# Mutating a nanobody against a bacterial tyrosine kinase

The target was a non-specific protein-tyrosine kinase, or possibly one domain of it, from an unclassified member of Candidatus Omnitrophota. Its site consisted mainly of helices and loops, with charged side chains lying beside nonpolar ones. Every structure and outcome described here came from computation, and none was measured in a laboratory.

Target sequence: MVIQKIGDSKVDPRIVTYFDPKALISEQYKILRTNVLSANAKRPLKTLVITSSLHSEGKTITALNLAMAIAQSTQKPKVLLIDADMRRGRVARYLGVEQKTGLTEILTEKADPSQTLFHIDIENLTFLSSGAVAENPAELLASDGMQRLLADMKTQFDHVIIDTPPIISVTDSGIIGALADGVLLVIQAGRTQRGIVQRATELLEQAHCKTIGHVLTNIEYHLPEYIYRYL

Starting nanobody (VHH) sequence: QVKLQQSGGGLVQPGGSLRLSCAASESIANARSVGWYRQAPGNQRELVATILLIGNTNYADSVKGRFTISRDNAKNTVYLQMNNLEPGDTAVYYCNLERWKGYGRYYSYWGQGTQVTVSS

A model of the two together, with the target as the first chain:
Amino acid sequence: MVIQKIGDSKVDPRIVTYFDPKALISEQYKILRTNVLSANAKRPLKTLVITSSLHSEGKTITALNLAMAIAQSTQKPKVLLIDADMRRGRVARYLGVEQKTGLTEILTEKADPSQTLFHIDIENLTFLSSGAVAENPAELLASDGMQRLLADMKTQFDHVIIDTPPIISVTDSGIIGALADGVLLVIQAGRTQRGIVQRATELLEQAHCKTIGHVLTNIEYHLPEYIYRYL
Amino acid sequence: QVKLQQSGGGLVQPGGSLRLSCAASESIANARSVGWYRQAPGNQRELVATILLIGNTNYADSVKGRFTISRDNAKNTVYLQMNNLEPGDTAVYYCNLERWKGYGRYYSYWGQGTQVTVSS
Repeated sequence: MVIQKIGDSKVDPRIVTYFDPKALISEQYKILRTNVLSANAKRPLKTLVITSSLHSEGKTITALNLAMAIAQSTQKPKVLLIDADMRRGRVARYLGVEQKTGLTEILTEKADPSQTLFHIDIENLTFLSSGAVAENPAELLASDGMQRLLADMKTQFDHVIIDTPPIISVTDSGIIGALADGVLLVIQAGRTQRGIVQRATELLEQAHCKTIGHVLTNIEYHLPEYIYRYL
Repeated sequence: QVKLQQSGGGLVQPGGSLRLSCAASESIANARSVGWYRQAPGNQRELVATILLIGNTNYADSVKGRFTISRDNAKNTVYLQMNNLEPGDTAVYYCNLERWKGYGRYYSYWGQGTQVTVSS
């Protein structure tokens, strides 16, 4: 093992794929996995950005469950989940991990991947937390350093999933989404107004992102209710 | 400075086997990559095999299925097991270690080279 393993973490119960991979809800994330991975007809999907229109629409829960579902494939692909929300990153919190160094420290030259990447009890699923709250997240994400980090991680992992802030709030997800093979827009069903979803889609188009689909989540646990991929 | 000391190599008949070793003066456990390159006379140095940070391996197409890279982190040593050798494998083999220099750059360290000759 060349990277840190964190044992005995208290994973959030909403990460259903971690606790019960065969549950009905976990099977829905496996369907999402199939739809997302098949969306790039020309080559296997390498990089996927996860964003939402607004806060609290279930994007981070979706990103975590999707990354775990991909890692649980019979081929056991090597998966990296990057928490690129250097403003309100919650990946480490949902994993029950106290990880103080992450993406911020890499992009500010205070750490490197050998010091920041970690896994829990899933050997083929690796995480990079957001690290400390960054003062200039959009500038860091637009930097040559971020592009070099992504290029490097693509040589080491089969899939790189990138959790990002909501597209309406800040430019972060658009910056990274333009570099990715696809973007997945998470929408809380029955709560997020149609006009806001239209605006989020327009912002992604303006940023030159390839939106490969939408995930509709329910209010209670931010679980997929419906997968829409006609984009 | 990281020093890479190579051993192994030599003369072998086609179909034979050799095992190359490369001992590092510092830890290889957290290296960005460790690996082997080779250079035949008149050619450029080419990649043979690497082990990346998370443990996954890459091989040149010409050696897949015949060569196996491995490491012993406790001994800071990387190995290349070379089976079913062919005359085209004749080259000087170099051990390589890459370490993070700071964001965006890598230090690249090289061993002294080990001659492998496959004579028909």

Residues are numbered sequentially along each chain, without an antibody numbering scheme. All three of the binder's complementarity-determining regions (CDRs) initially reached the target. In CDR1, Asn30 rested on target Ser114, and Arg32 formed a salt bridge with target Asp152. CDR2 lay against a patch that included target Lys78, Gln156 and Phe157. In CDR3, Trp100 met target Asp112 and Pro113, while Tyr103 met target Glu109 and Gly145.

Each candidate was made from, and compared with, the best design up to that point, called the parent sequence. All mutations were in the binder.

## 1. Tyrosine in place of Leu53, valine in place of Ile54

The binder was changed by putting tyrosine in place of Leu53 and valine in place of Ile54, and what followed was enhanced predicted binding.

In CDR2, Leu53 had touched target Val2, Ile3, Pro113 and Ser114. Tyrosine instead lay against target Leu117 and made a backbone hydrogen bond to Gln156. Valine kept isoleucine's contacts with target Lys78 and Phe157 and added a backbone hydrogen bond to that lysine. Elsewhere, binder Trp100 reached target Met153 and Gln156, and binder Tyr103 hydrogen-bonded to target Glu109. Neither mutation could be credited alone, and both were carried forward.

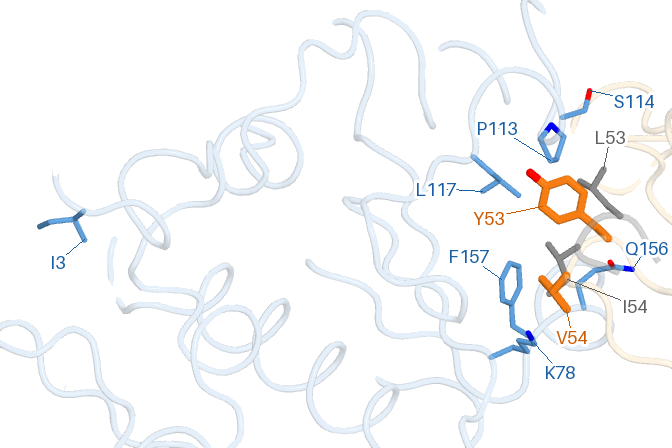
Tyrosine in place of Leu53 and valine in place of Ile54, with old side chains gray, new ones orange, and target residues including Lys78, Leu117 and Phe157 blue. Only one of the repeated predictions is pictured each time, with dashes for its possible hydrogen bonds; only those that persist from model to model count as bonds in the text.

## 2. Aspartate in place of Tyr103

With aspartate in place of Tyr103, the target was predicted to be held more tightly.

This CDR3 tyrosine had covered target Ile106, Leu107, Glu109, Gly145 and Arg148. Aspartate kept the Gly145 contact, formed a salt bridge with Arg148 and shared a backbone hydrogen bond with target Leu149. Binder Arg105 also settled against Arg148. The new charge pair apparently outweighed both the lost packing and the exchange of a hydrogen bond to Glu109 for a like-charge approach. The mutation was kept.

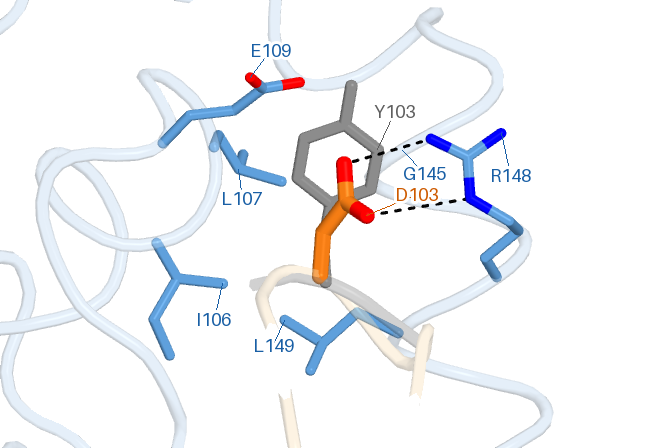
Aspartate in place of Tyr103, with target Glu109, Gly145, Arg148 and Leu149.

## 3. Isoleucine in place of Leu52

For isoleucine in place of Leu52, the computed binding verdict was much worse.

Leucine in CDR2 had rested against target Gln156, but the candidate could not be placed reliably on the target, leaving no new contacts to explain the loss. Isoleucine branches closer to the backbone, which may have disturbed the loop. Leucine stayed.

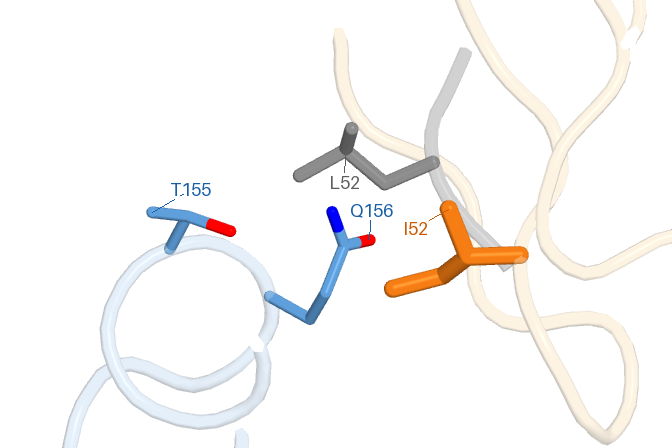
Isoleucine in place of Leu52, with target Thr155 and Gln156.

## 4. Alanine in place of Val54

The binder received alanine in place of Val54, and predicted binding strengthened.

Alanine still touched target Lys78 and Phe157, although the backbone hydrogen bond to Lys78 disappeared. Binder Tyr53 gained contact with Phe157, and binder Asn30 with target Ser114. A smaller side chain plausibly let the neighboring tyrosine settle closer. Alanine joined the parent sequence.

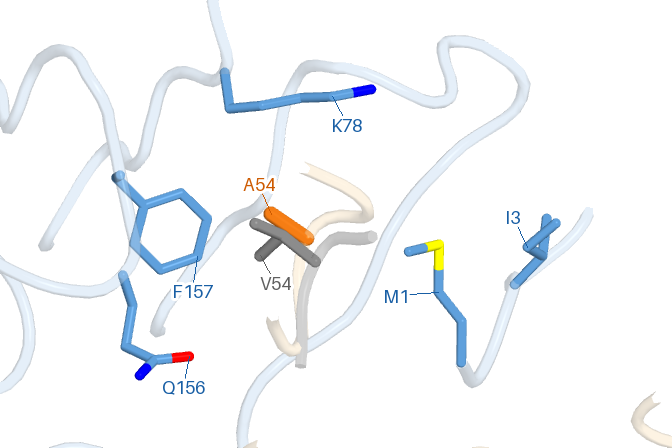
Alanine in place of Val54, with target Lys78, Gln156 and Phe157.

## 5. Serine in place of Asn30, tyrosine in place of Asp103

With serine in place of Asn30 and tyrosine in place of Asp103, the target was expected to be held more weakly.

Asn30 had hydrogen-bonded to the backbone of target Met1 and Val2 and leaned on Ser114, whereas serine only grazed Ser114. Tyrosine recovered its broad packing and its hydrogen bond to target Glu109 but gave up the salt bridge to target Arg148. The result agreed with the earlier preference for aspartate, though serine's share could not be separated. Neither mutation was kept.

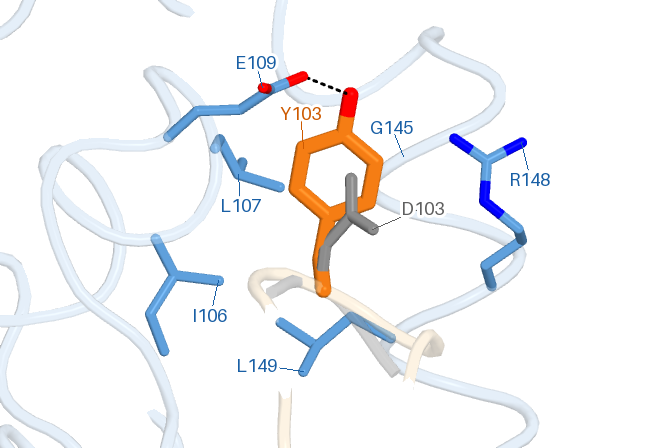
Tyrosine in place of Asp103, with target Ile106, Glu109 and Arg148.

## 6. Glycine in place of Leu52

The verdict on glycine in place of Leu52 was greatly worsened predicted binding.

Unlike leucine, glycine scarcely reached target Gln156. Binder Trp100 also lost that residue, and binder Asn30 came away from target Ser114. A new hydrogen bond from binder Asn56 to the Gln156 backbone did not compensate. Together with the isoleucine result, this suggested that leucine's shape mattered as well as its bulk. The parent sequence stood.

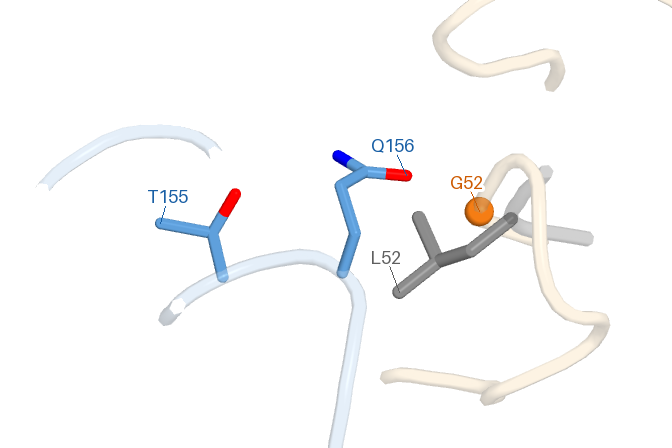
Glycine in place of Leu52, with target Thr155 and Gln156.

## 7. Phenylalanine in place of Gly104

The binder was given phenylalanine in place of Gly104, and severe impairment of modelled binding followed.

This CDR3 glycine had only brushed target Arg148, Leu149 and Asp152. The ring packed against target Ile106, Arg148 and Leu149, but the binder shifted. Its Trp100 lost target Met153, and its Asp103 left target Gly145 and Glu109. The added bulk probably gained local contact at the expense of overall fit, and the candidate was dropped.

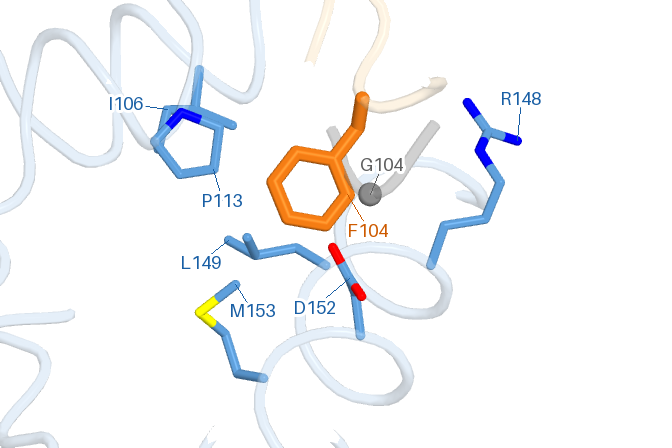
Phenylalanine in place of Gly104, with target Ile106, Arg148 and Leu149.

## 8. Serine in place of Ala29

With serine in place of Ala29, the target was predicted to be held about equally tightly.

Alanine in CDR1 had shared a backbone-to-backbone hydrogen bond with target Met1. Serine made no consistent contact, and binder Asn30 lost its packing against target Ser114. Both interactions therefore seemed dispensable. The parent sequence retained alanine.

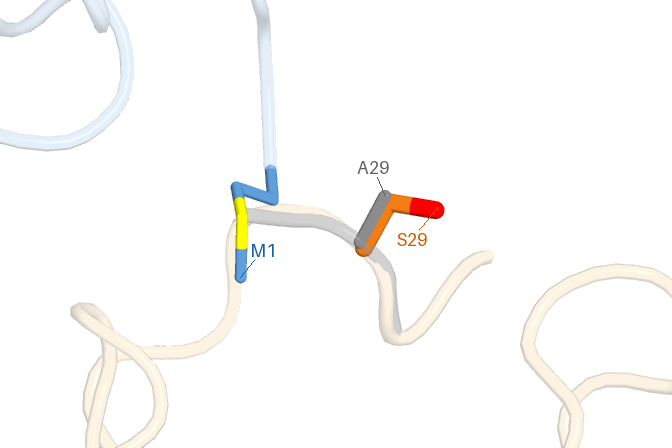
Serine in place of Ala29, with target Met1.

## 9. Asparagine in place of Arg32

For asparagine in place of Arg32, the computed binding verdict was far worse.

Arginine had paired with target Asp152, and without it no dependable binding arrangement emerged. Asparagine is shorter and uncharged, so loss of that salt bridge was a reasonable, if unproven, explanation. Arginine stayed.

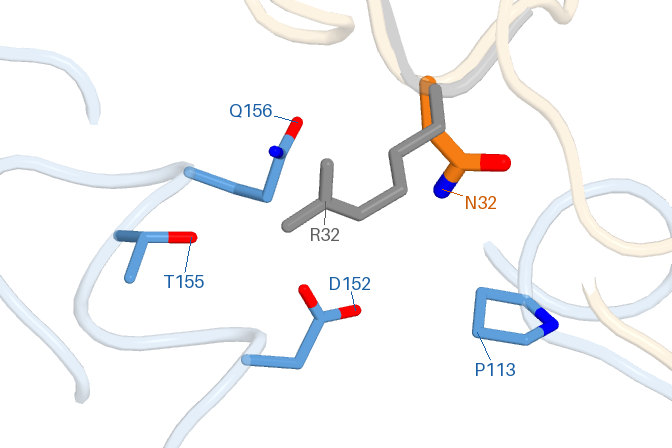
Asparagine in place of Arg32, laid onto the parent's pose, with target Asp152, Thr155 and Gln156.

## 10. Lysine in place of Arg105

The binder was changed by putting lysine in place of Arg105, with essentially no net effect on predicted binding.

This CDR3 arginine had formed a salt bridge with target Glu109 while lying near the like-charged target Arg148. Lysine lost the bridge and packed against Arg148, with the positive charges still close. That salt bridge apparently contributed little, or the packing offset its loss. Lysine was not adopted.

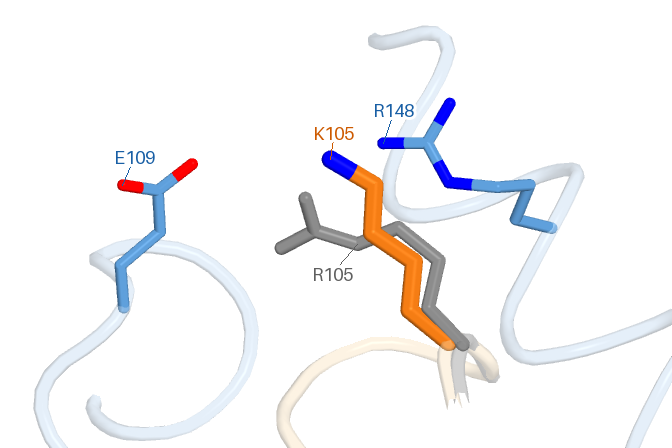
Lysine in place of Arg105, with target Glu109 and Arg148.

## 11. Tyrosine in place of Ala54

With tyrosine in place of Ala54, the target was expected to be held far more weakly.

Alanine had fitted against target Lys78 and Phe157, whereas this candidate yielded no trustworthy complex to inspect. Crowding was a plausible cause, given that alanine had also outperformed valine. Alanine remained.

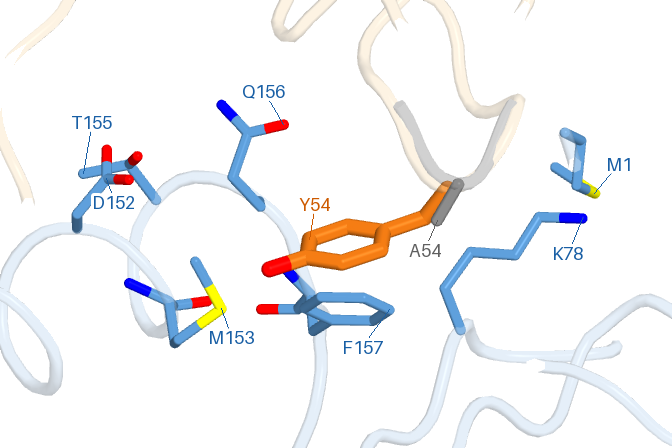
Tyrosine in place of Ala54, laid onto the parent's pose, with target Lys78, Gln156 and Phe157.

## 12. Valine in place of Tyr53

The verdict on valine in place of Tyr53 was worsened predicted binding.

Valine preserved the backbone hydrogen bond to target Gln156 and touched Gln156 and Phe157, but lost tyrosine's contact with target Leu117. Binder Arg32 gained a hydrogen bond to target Thr155 without making up the difference. The aromatic ring's longer reach appeared useful, and tyrosine was retained.

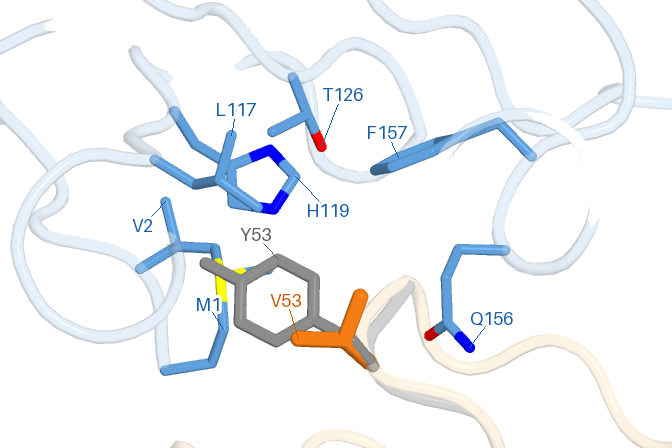
Valine in place of Tyr53, with target Leu117, Gln156 and Phe157.

## 13. Glutamine in place of Trp100, asparagine in place of Gly104

The binder received glutamine in place of Trp100 and asparagine in place of Gly104. What followed was a large loss of predicted binding.

Tryptophan had spanned target Asp112, Pro113, Ser114, Met153 and Gln156 and hydrogen-bonded to Asp152, while glycine had made only glancing contact. The candidate's placement was uncertain. Removing the broad ring, adding a side chain at 104, or both could have been responsible. Both mutations were discarded.

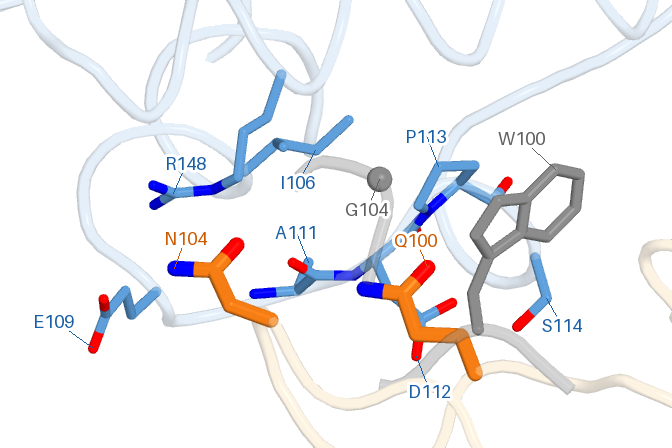
Glutamine in place of Trp100 and asparagine in place of Gly104, laid onto the parent's pose, with target Asp112, Pro113 and Arg148.

## 14. Aspartate in place of Gly104

With aspartate in place of Gly104, the predicted hold on the target was much weaker.

Glycine had skimmed target Arg148, Leu149 and Asp152, and no reliable contacts could be assigned to its replacement. Repulsion from Asp152 was possible, but uncharged phenylalanine had also fared badly. Limited space or a need for glycine's backbone flexibility would fit both results. Glycine stayed.

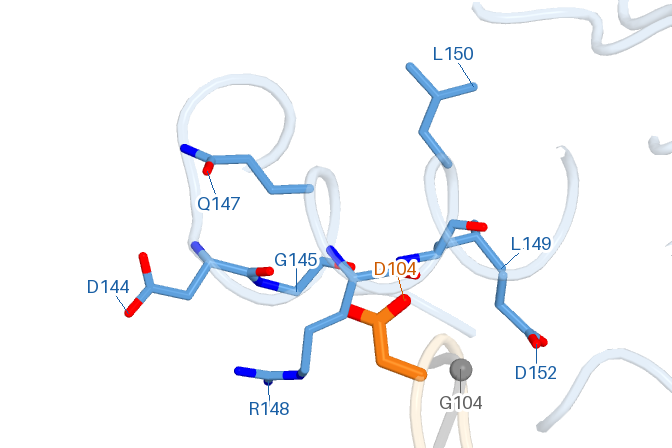
Aspartate in place of Gly104, laid onto the parent's pose, with target Arg148, Leu149 and Asp152.

## The resulting design and what the target wants

Candidate 4 was the best overall, with predicted binding far better than the starting design's. It carried tyrosine in place of Leu53, alanine in place of Ile54 and aspartate in place of Tyr103, and its interface was modelled with confidence.

Final sequence: QVKLQQSGGGLVQPGGSLRLSCAASESIANARSVGWYRQAPGNQRELVATILYAGNTNYADSVKGRFTISRDNAKNTVYLQMNNLEPGDTAVYYCNLERWKGDGRYYSYWGQGTQVTVSS

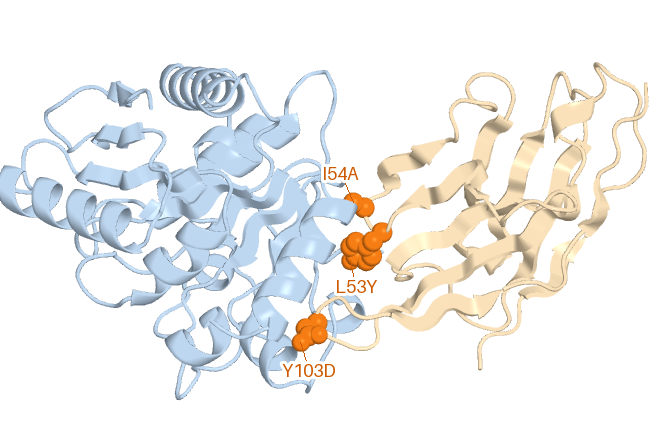
The whole final complex, with the target pale blue, the binder pale orange and side chains that differ from the start as orange spheres.

The predictions favored two complementary charges facing a target helix: binder Arg32 opposite Asp152, and binder Asp103 opposite Arg148. In CDR2 they favored leucine at 52 against target Gln156, an aromatic side chain at 53 reaching target Leu117 and Phe157, and a small one at 54 beside target Lys78. The broad ring of binder Trp100 and the hydrogen-bonding amide of Asn30 also looked worth keeping, although neither was mutated alone. Binder positions 29 and 105 tolerated conservative changes.

The predictions disfavored reshaping or removing the side chain at binder position 52, shortening it at 53, adding bulk at 54, giving up either favored charge pair, and replacing Gly104. At 103 and 104, extra packing did not bring stronger predicted binding, and a matching charge or room to sit close appeared to matter more.